A helical minibinder for a Pedobacter response regulator

The surface this binder covers is mostly loops, flanked by short stretches of helix. A hydrophobic patch of valine, isoleucine and aromatic side chains lies in the middle, with aspartates on one side and asparagines and charged residues on the other. The target is a response regulator from Pedobacter, possibly just one domain of it.

Target sequence: MPKHISSTPKIFILDDDHDILNSLTELFKSENFRVSSATDACNLYERLDEFGPDLLLLDVVLKVDNGNRICEELKADSRYSHIPIILMSAIYNFHRQTSSSPVFADDYIDKPFSNDEILEKVLTLLRQD

Starting binder, 78 residues: SGEAAVYALLGRLAGDIYERAKDVDEKWAYDIVDAFIMFVERNKETYSPERLMYNLQKIYNFFLDEIEYKRERIRAAQ

Predicted structure:
Amino acid sequence: MPKHISSTPKIFILDDDHDILNSLTELFKSENFRVSSATDACNLYERLDEFGPDLLLLDVVLKVDNGNRICEELKADSRYSHIPIILMSAIYNFHRQTSSSPVFADDYIDKPFSNDEILEKVLTLLRQD
Amino acid sequence: SGEAAVYALLGRLAGDIYERAKDVDEKWAYDIVDAFIMFVERNKETYSPERLMYNLQKIYNFFLDEIEYKRERIRAAQ
């Protein structure tokens, strides 16, 4: 059977803020997701290959990395371009209006956000099949 | 105070990044300053001063990267 026979969607969360990671992990586990998370992009491709996420939550402003560049790299790589990406940004509305460069994230959310906000965006992207 | 330290850092980092960005795109440079201000205003009730300052530095480094990225694309288009 294809991987979608798992009734448990898998979400990968990359954010160096431990409070945000903990809150998101609790939320998505309570919604019957499998969750894997990381605070940096070290060995990101290996982590993605091992976990096989159905969706990626990616912080734009990371300690030593740039989430825009990570998103751009993943979308340009045929091995990962199929994974929906939501960019989480401490920079309010920036990516929709001032950074109109071709960073092809599937959706964006501004920090701070509510549990309902992020859950709705994730479920919307995952309901395709 | 911790709050005063936050606003001092905000002013210094936003001012510096504005000067770096204005020659790339003046409207964008103003938007960057607004981004620094909005970050502090939206999070000051939930983040400690130390957490605010840590994140201000991260935002600063992010925009340094974005400025260089835009400059490279402008040069490539020339």

All structures and binding effects described here are computed, not measured. Each mutant is made from, and compared with, the best design so far, called the parent. Swaps always refer to the binder.

At the start, binder helix 2 lays Met38 and Arg42 against target Tyr92, and Phe39 against target Ala90. Helix 3 puts Phe62 and Phe63 on the hydrophobic patch, with Arg51, Lys58, Glu66 and Tyr69 making polar contacts on either side.

The first mutant combines p.Val6Leu, p.Trp28Tyr and p.Arg42Lys, and scores level with the parent. Position 6, in helix 1, has no lasting target contact. Trp28 in helix 2 only grazes target Phe94, whereas tyrosine rests on target Thr98. Lys42 still lies against target Tyr92 but lacks the arginine's hydrogen bond to the backbone of target Lys111, which suggests that this bond is dispensable.

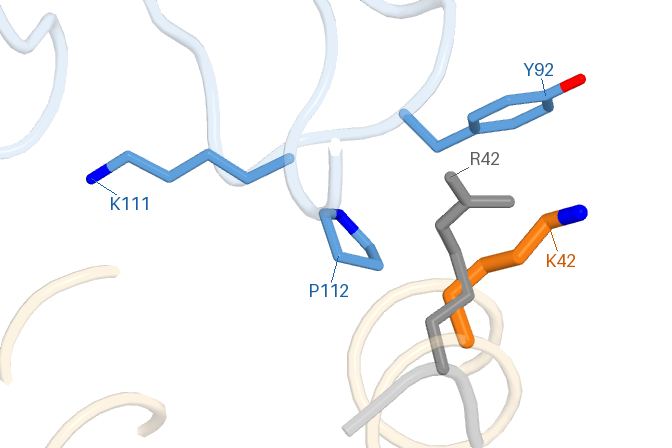
The p.Arg42Lys swap near target Tyr92, Lys111 and Pro112, with the old side chain gray, the new one orange and target residues blue. Dashes in these pictures mark polar contacts in a single prediction; a bond that most other predictions lack is treated as absent in the text.

With p.Phe62Met, p.Asp65Ala and p.Glu66Asp, all in helix 3, the binder scores far below the parent. It cannot be placed reliably, so only the old contacts can guide us. Phe62 sits against target Val60, Val61, Asn66, Asn68 and Ile91, while Asp65 just brushes target Asn66. Glu66 hydrogen-bonds to both asparagines and pairs with target Arg69. Losing the ring or shortening the acid could each be costly.

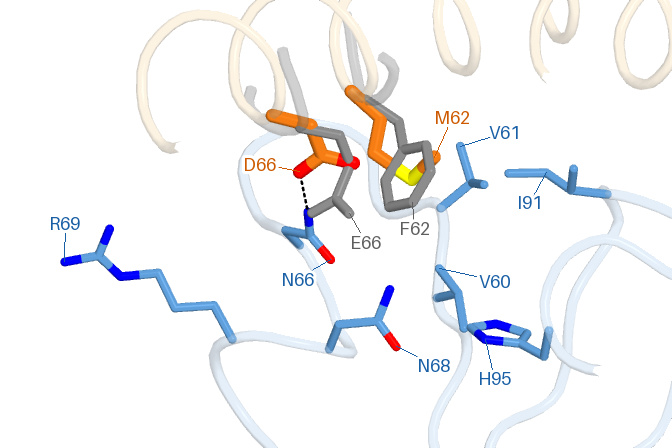
The p.Phe62Met and p.Glu66Asp swaps with target Val60, Val61, Asn66, Asn68, Arg69 and Ile91.

The single swap p.Tyr30Asn is predicted to be harmless. Neither side chain at this helix 2 position engages the target. Binder Phe62 picks up a contact with target Phe94, without evident benefit. Tyr30 stays.

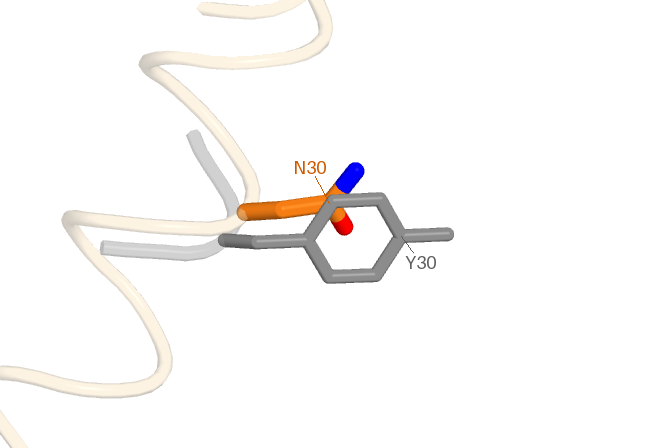
The p.Tyr30Asn swap, with no target residue near enough to draw.

In helix 1, p.Gly11Glu scores about the same as the parent. The added charge finds no partner on the target, and the Phe62 contact with target Phe94 turns up again. This swap is not kept either.

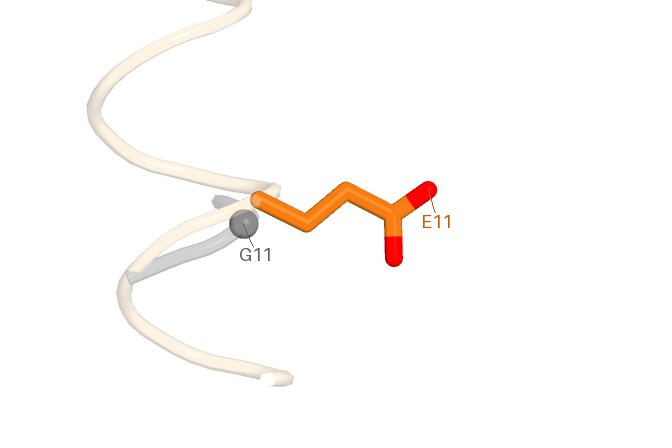
The p.Gly11Glu swap, with no target residue in drawing range.

When p.Trp28Tyr, p.Ala35Gly and p.Phe62Leu are made together, the modelled interface deteriorates. Tyr28 now skims target Gln97, and position 35 in helix 2 skims target Ile91 as before. Leu62 holds target Val60 and Asn66 and reaches Phe94, as does binder Glu66, but it gives up Val61, Asn68 and Ile91. Leucine probably fills this site less well than a ring, although the new glycine could also loosen its helix.

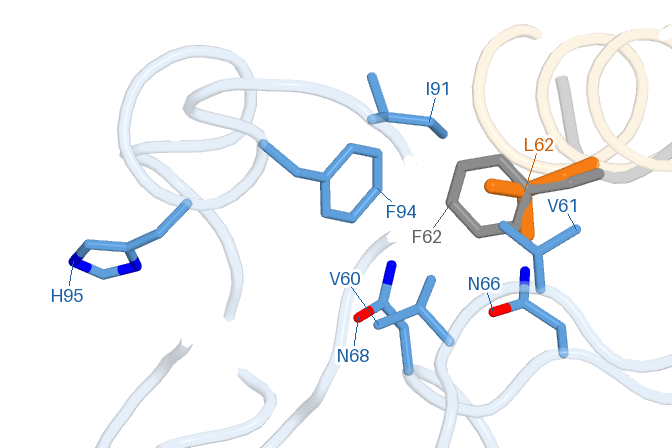
The p.Phe62Leu swap among target Val60, Val61, Asn66, Asn68, Ile91 and Phe94.

Reversing a helix 3 charge with p.Arg51Glu is predicted to be harmless. Arg51 forms salt bridges with target Asp17 and Asp19, and glutamate makes no steady contact in their place. Such peripheral ion pairs may be worth little because water competes for them. The parent keeps its arginine.

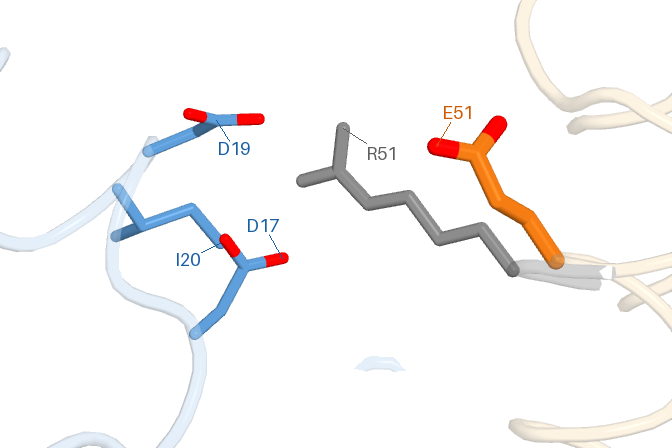
The p.Arg51Glu swap beside target Asp17, Asp19 and Ile20.

Further along helix 3, p.Tyr69Ile scores on a par with the parent. Isoleucine keeps the packing against target Arg69 but cannot make the tyrosine's hydrogen bond to target Glu72. Binder Arg73 now pairs with Glu72, binder Asp65 replaces Glu66 as the partner of target Arg69, and Glu66 also lets go of target Asn68. These exchanges seem to cancel, and the parent is unchanged.

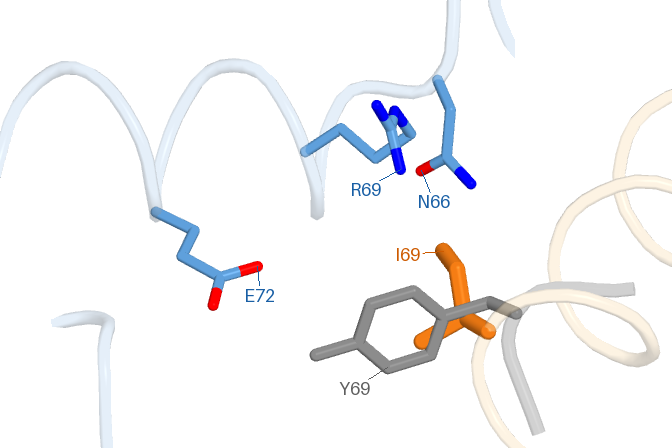
The p.Tyr69Ile swap with target Asn66, Arg69 and Glu72.

The p.Phe39Val mutant is expected to be a weaker binder. The ring in helix 2 covers target Ala90, whereas valine contacts Ile91 instead. Binder Arg51 loses target Asp19, and binder Glu66 loses its hydrogen bond to target Asn68. Alanine is small, so reaching it probably takes a large side chain, and the distant losses suggest that the whole binder shifts.

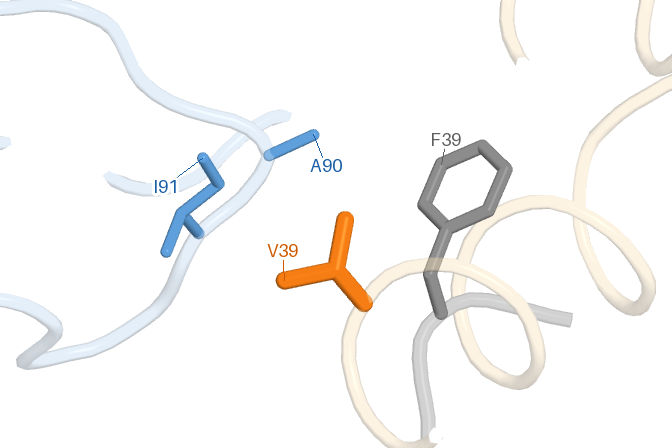
The p.Phe39Val swap near target Ala90 and Ile91, with the old binder superposed on the new pose.

With p.Tyr69Arg, the modelled interface improves. Binder Arg69 still lies along target Arg69, but it turns the hydrogen bond with target Glu72 into a salt bridge and also bonds to the backbone of target Ser101. Binder Lys70 reaches target Ser100, and Asp65 again takes over target Arg69 from Glu66. Since isoleucine brought that same handover without a gain, the long reach and charged tip of arginine are the likelier explanation. This mutant becomes the parent.

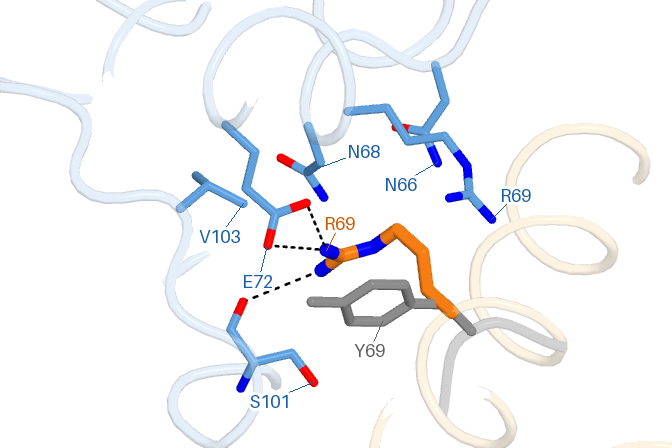
The p.Tyr69Arg swap with target Asn66, Asn68, Arg69, Glu72, Ser101 and Val103.

At the start of helix 1, p.Gly2Ser is predicted to be harmless. Neither residue holds on to the target. Elsewhere, binder Lys58 loses its hydrogen bond to the backbone of target Val61, binder Lys70 loses those to target Ser100 and Ser101, and the two Arg69 charges sit close together, all at no apparent cost. The parent stays.

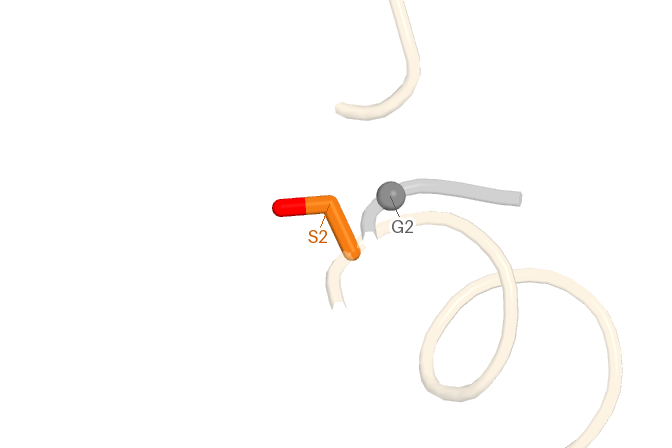
The p.Gly2Ser swap, with no target residue close enough to show.

Combining p.Gly2Ser with p.Asp25His and p.Asn55Glu gives a mutant that scores above the parent. None of these positions, in helix 1, a loop and helix 3 respectively, has a steady target contact before or after, and Lys58 again loses its bond to target Val61. The contacts do not explain the gain. Ser2 did nothing alone, which points tentatively to the other two, and all three are carried forward.

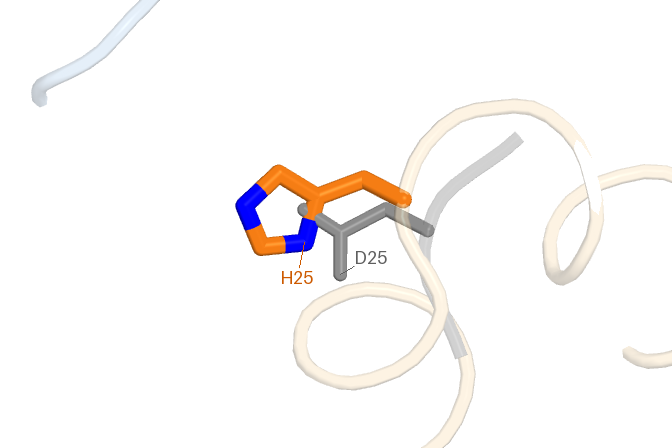
The p.Asp25His swap, with no target residue near enough to appear.

The set p.Ala8Glu, p.Trp28Leu and p.Phe62Val is predicted to be harmful. Position 8 in helix 1 stays clear of the target. Trp28 has no steady contact in this parent, and leucine only grazes target Phe94. Val62 retains target Val61 but loses Val60, Asn66, Ile91 and Phe94. Binder Ile59 settles onto Val61 and Ile91, apparently without making up for the missing ring, which is the likeliest cause.

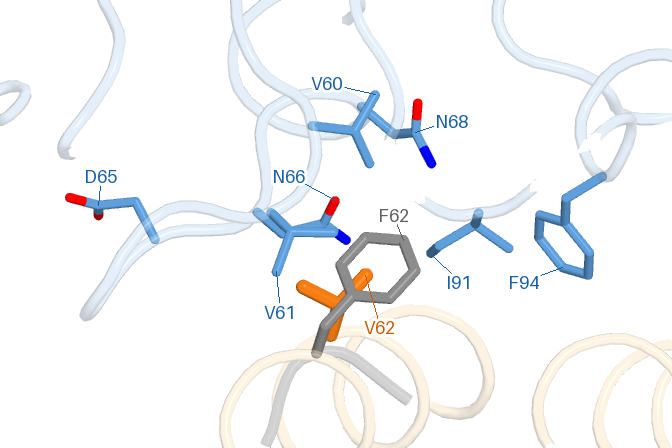
The p.Phe62Val swap among target Val60, Val61, Asn66, Asn68, Ile91 and Phe94.

Carrying p.Ile59Val, p.Glu66Asp and p.Glu72Leu in helix 3, the next mutant is expected to be a much weaker binder. No dependable pose emerges. In the parent, Ile59 lightly touches target Val61, Glu66 hydrogen-bonds to target Asn66 and Asn68, and binder Glu72 pairs with target Arg69. Leucine cannot form that salt bridge, and aspartate may be too short for the asparagines. Asp66 has now featured in two large losses, though never alone.

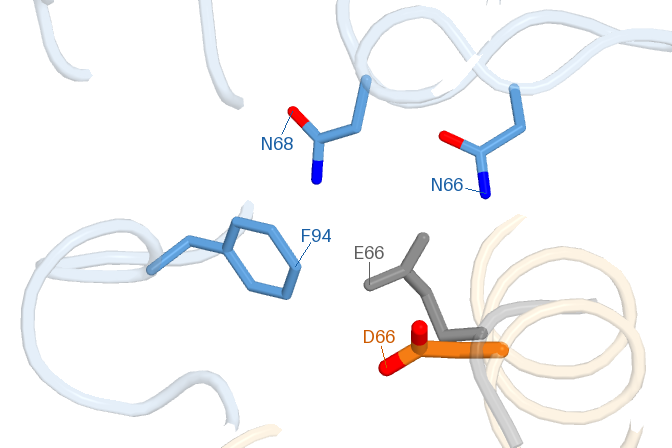
The p.Glu66Asp swap with target Asn66, Asn68 and Phe94.

Together, p.Gly11Phe, p.Ile17Ser and p.Trp28Leu are predicted to be helpful. Both helix 1 positions remain out of contact. Leu28 nestles against target Phe94 and Ser99, which the tryptophan did not engage in the parent. Binder Lys27, Asp31 and Lys70 also meet Ser99, with Lys70 leaving target Ser100. A compact hydrophobic residue may let this loop settle against helix 2, but Leu28 also appeared in the Val62 mutant, and the helix 1 swaps could contribute. All three pass into the new parent.

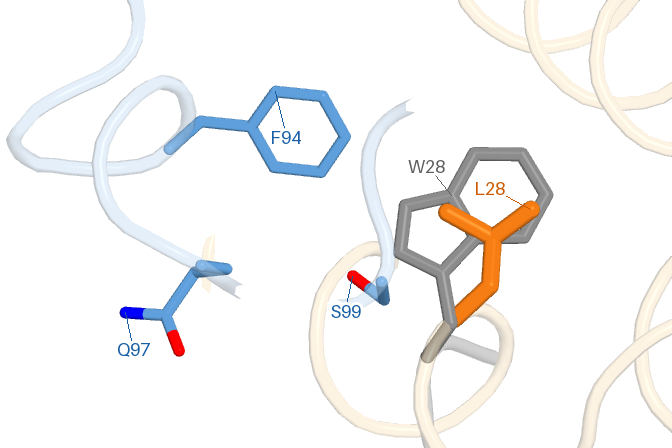
The p.Trp28Leu swap with target Phe94, Gln97 and Ser99.

The mutant with p.His25Phe, p.Arg42Tyr and p.Glu66Arg scores far below the parent. Its placement is too uncertain to read contacts from. In the parent, His25 now rests on target Ser99, Arg42 on target Tyr92, and Glu66 bonds to target Asn66 and Asn68. Arginine at 66 puts a bulky positive group near target Arg69 and is a plausible culprit, but the two new rings cannot be excluded.

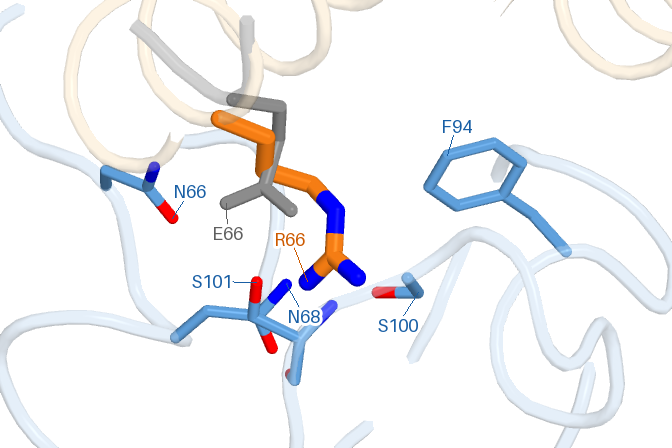
The p.Glu66Arg swap, superposed on the parent's pose, with target Asn66, Asn68, Phe94, Ser100 and Ser101.

With p.Leu28Phe, p.Phe39Tyr and p.Glu68His, the modelled interface deteriorates sharply. Phe28 loses the leucine's hold on target Phe94 and Ser99. Binder His25 and Lys27 also leave Ser99, and Asp31 no longer packs against target Gln97. Tyr39 still covers target Ala90, and position 68 in helix 3 grazes target Arg69 either way. The losses cluster around position 28, suggesting a poor fit for the ring, though burying a hydroxyl at 39 could also hurt.

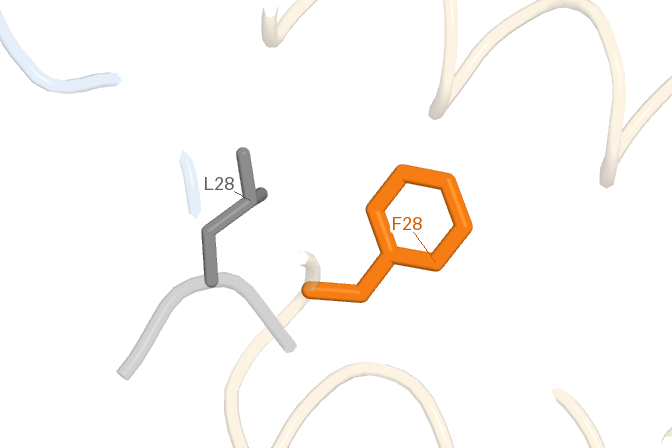
The p.Leu28Phe swap, with the old binder superposed on the new pose and no target residue near enough to draw.

The best design overall carries p.Gly2Ser, p.Gly11Phe, p.Ile17Ser, p.Asp25His, p.Trp28Leu, p.Asn55Glu and p.Tyr69Arg. It scores far above the starting binder, and its interface is predicted with confidence.

Final binder: SSEAAVYALLFRLAGDSYERAKDVHEKLAYDIVDAFIMFVERNKETYSPERLMYELQKIYNFFLDEIERKRERIRAAQ

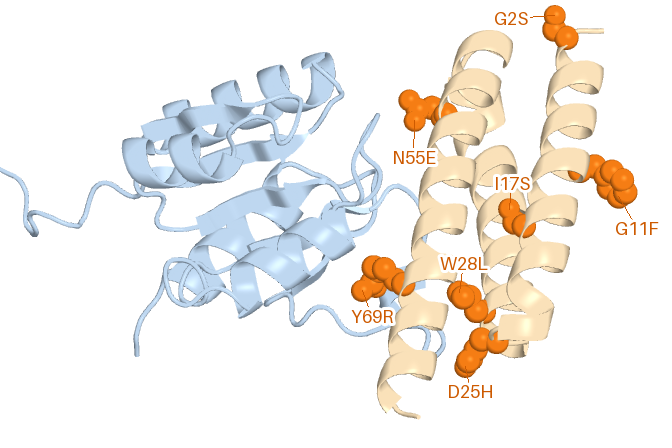
The final complex, with the target pale blue, the binder pale orange and side chains that differ from the start as orange spheres.

For this target, the predictions favor large hydrophobic side chains in the centre. Binder Phe62 spans target Val60, Val61, Ile91 and Phe94, and Phe39 covers target Ala90. Binder Met38 and Phe63 sit on target Tyr92 and on Ile91 and Phe94, respectively, but are never varied. At position 28, leucine appears to suit target Phe94 and Ser99 better than a ring.

On the polar side, the models favor glutamate at binder 66 for target Asn66 and Asn68, and arginine at binder 69 for target Glu72 and the Ser101 backbone. Binder Asp65 and Glu72 supply acidic partners for target Arg69. The Arg51 salt bridges, by contrast, look optional.

The changes to avoid are shrinking Phe39, taking the ring from position 62, and shortening or reversing the charge at 66. Only the first is tested alone, but every mutant altered at 62 or 66 scores below its parent.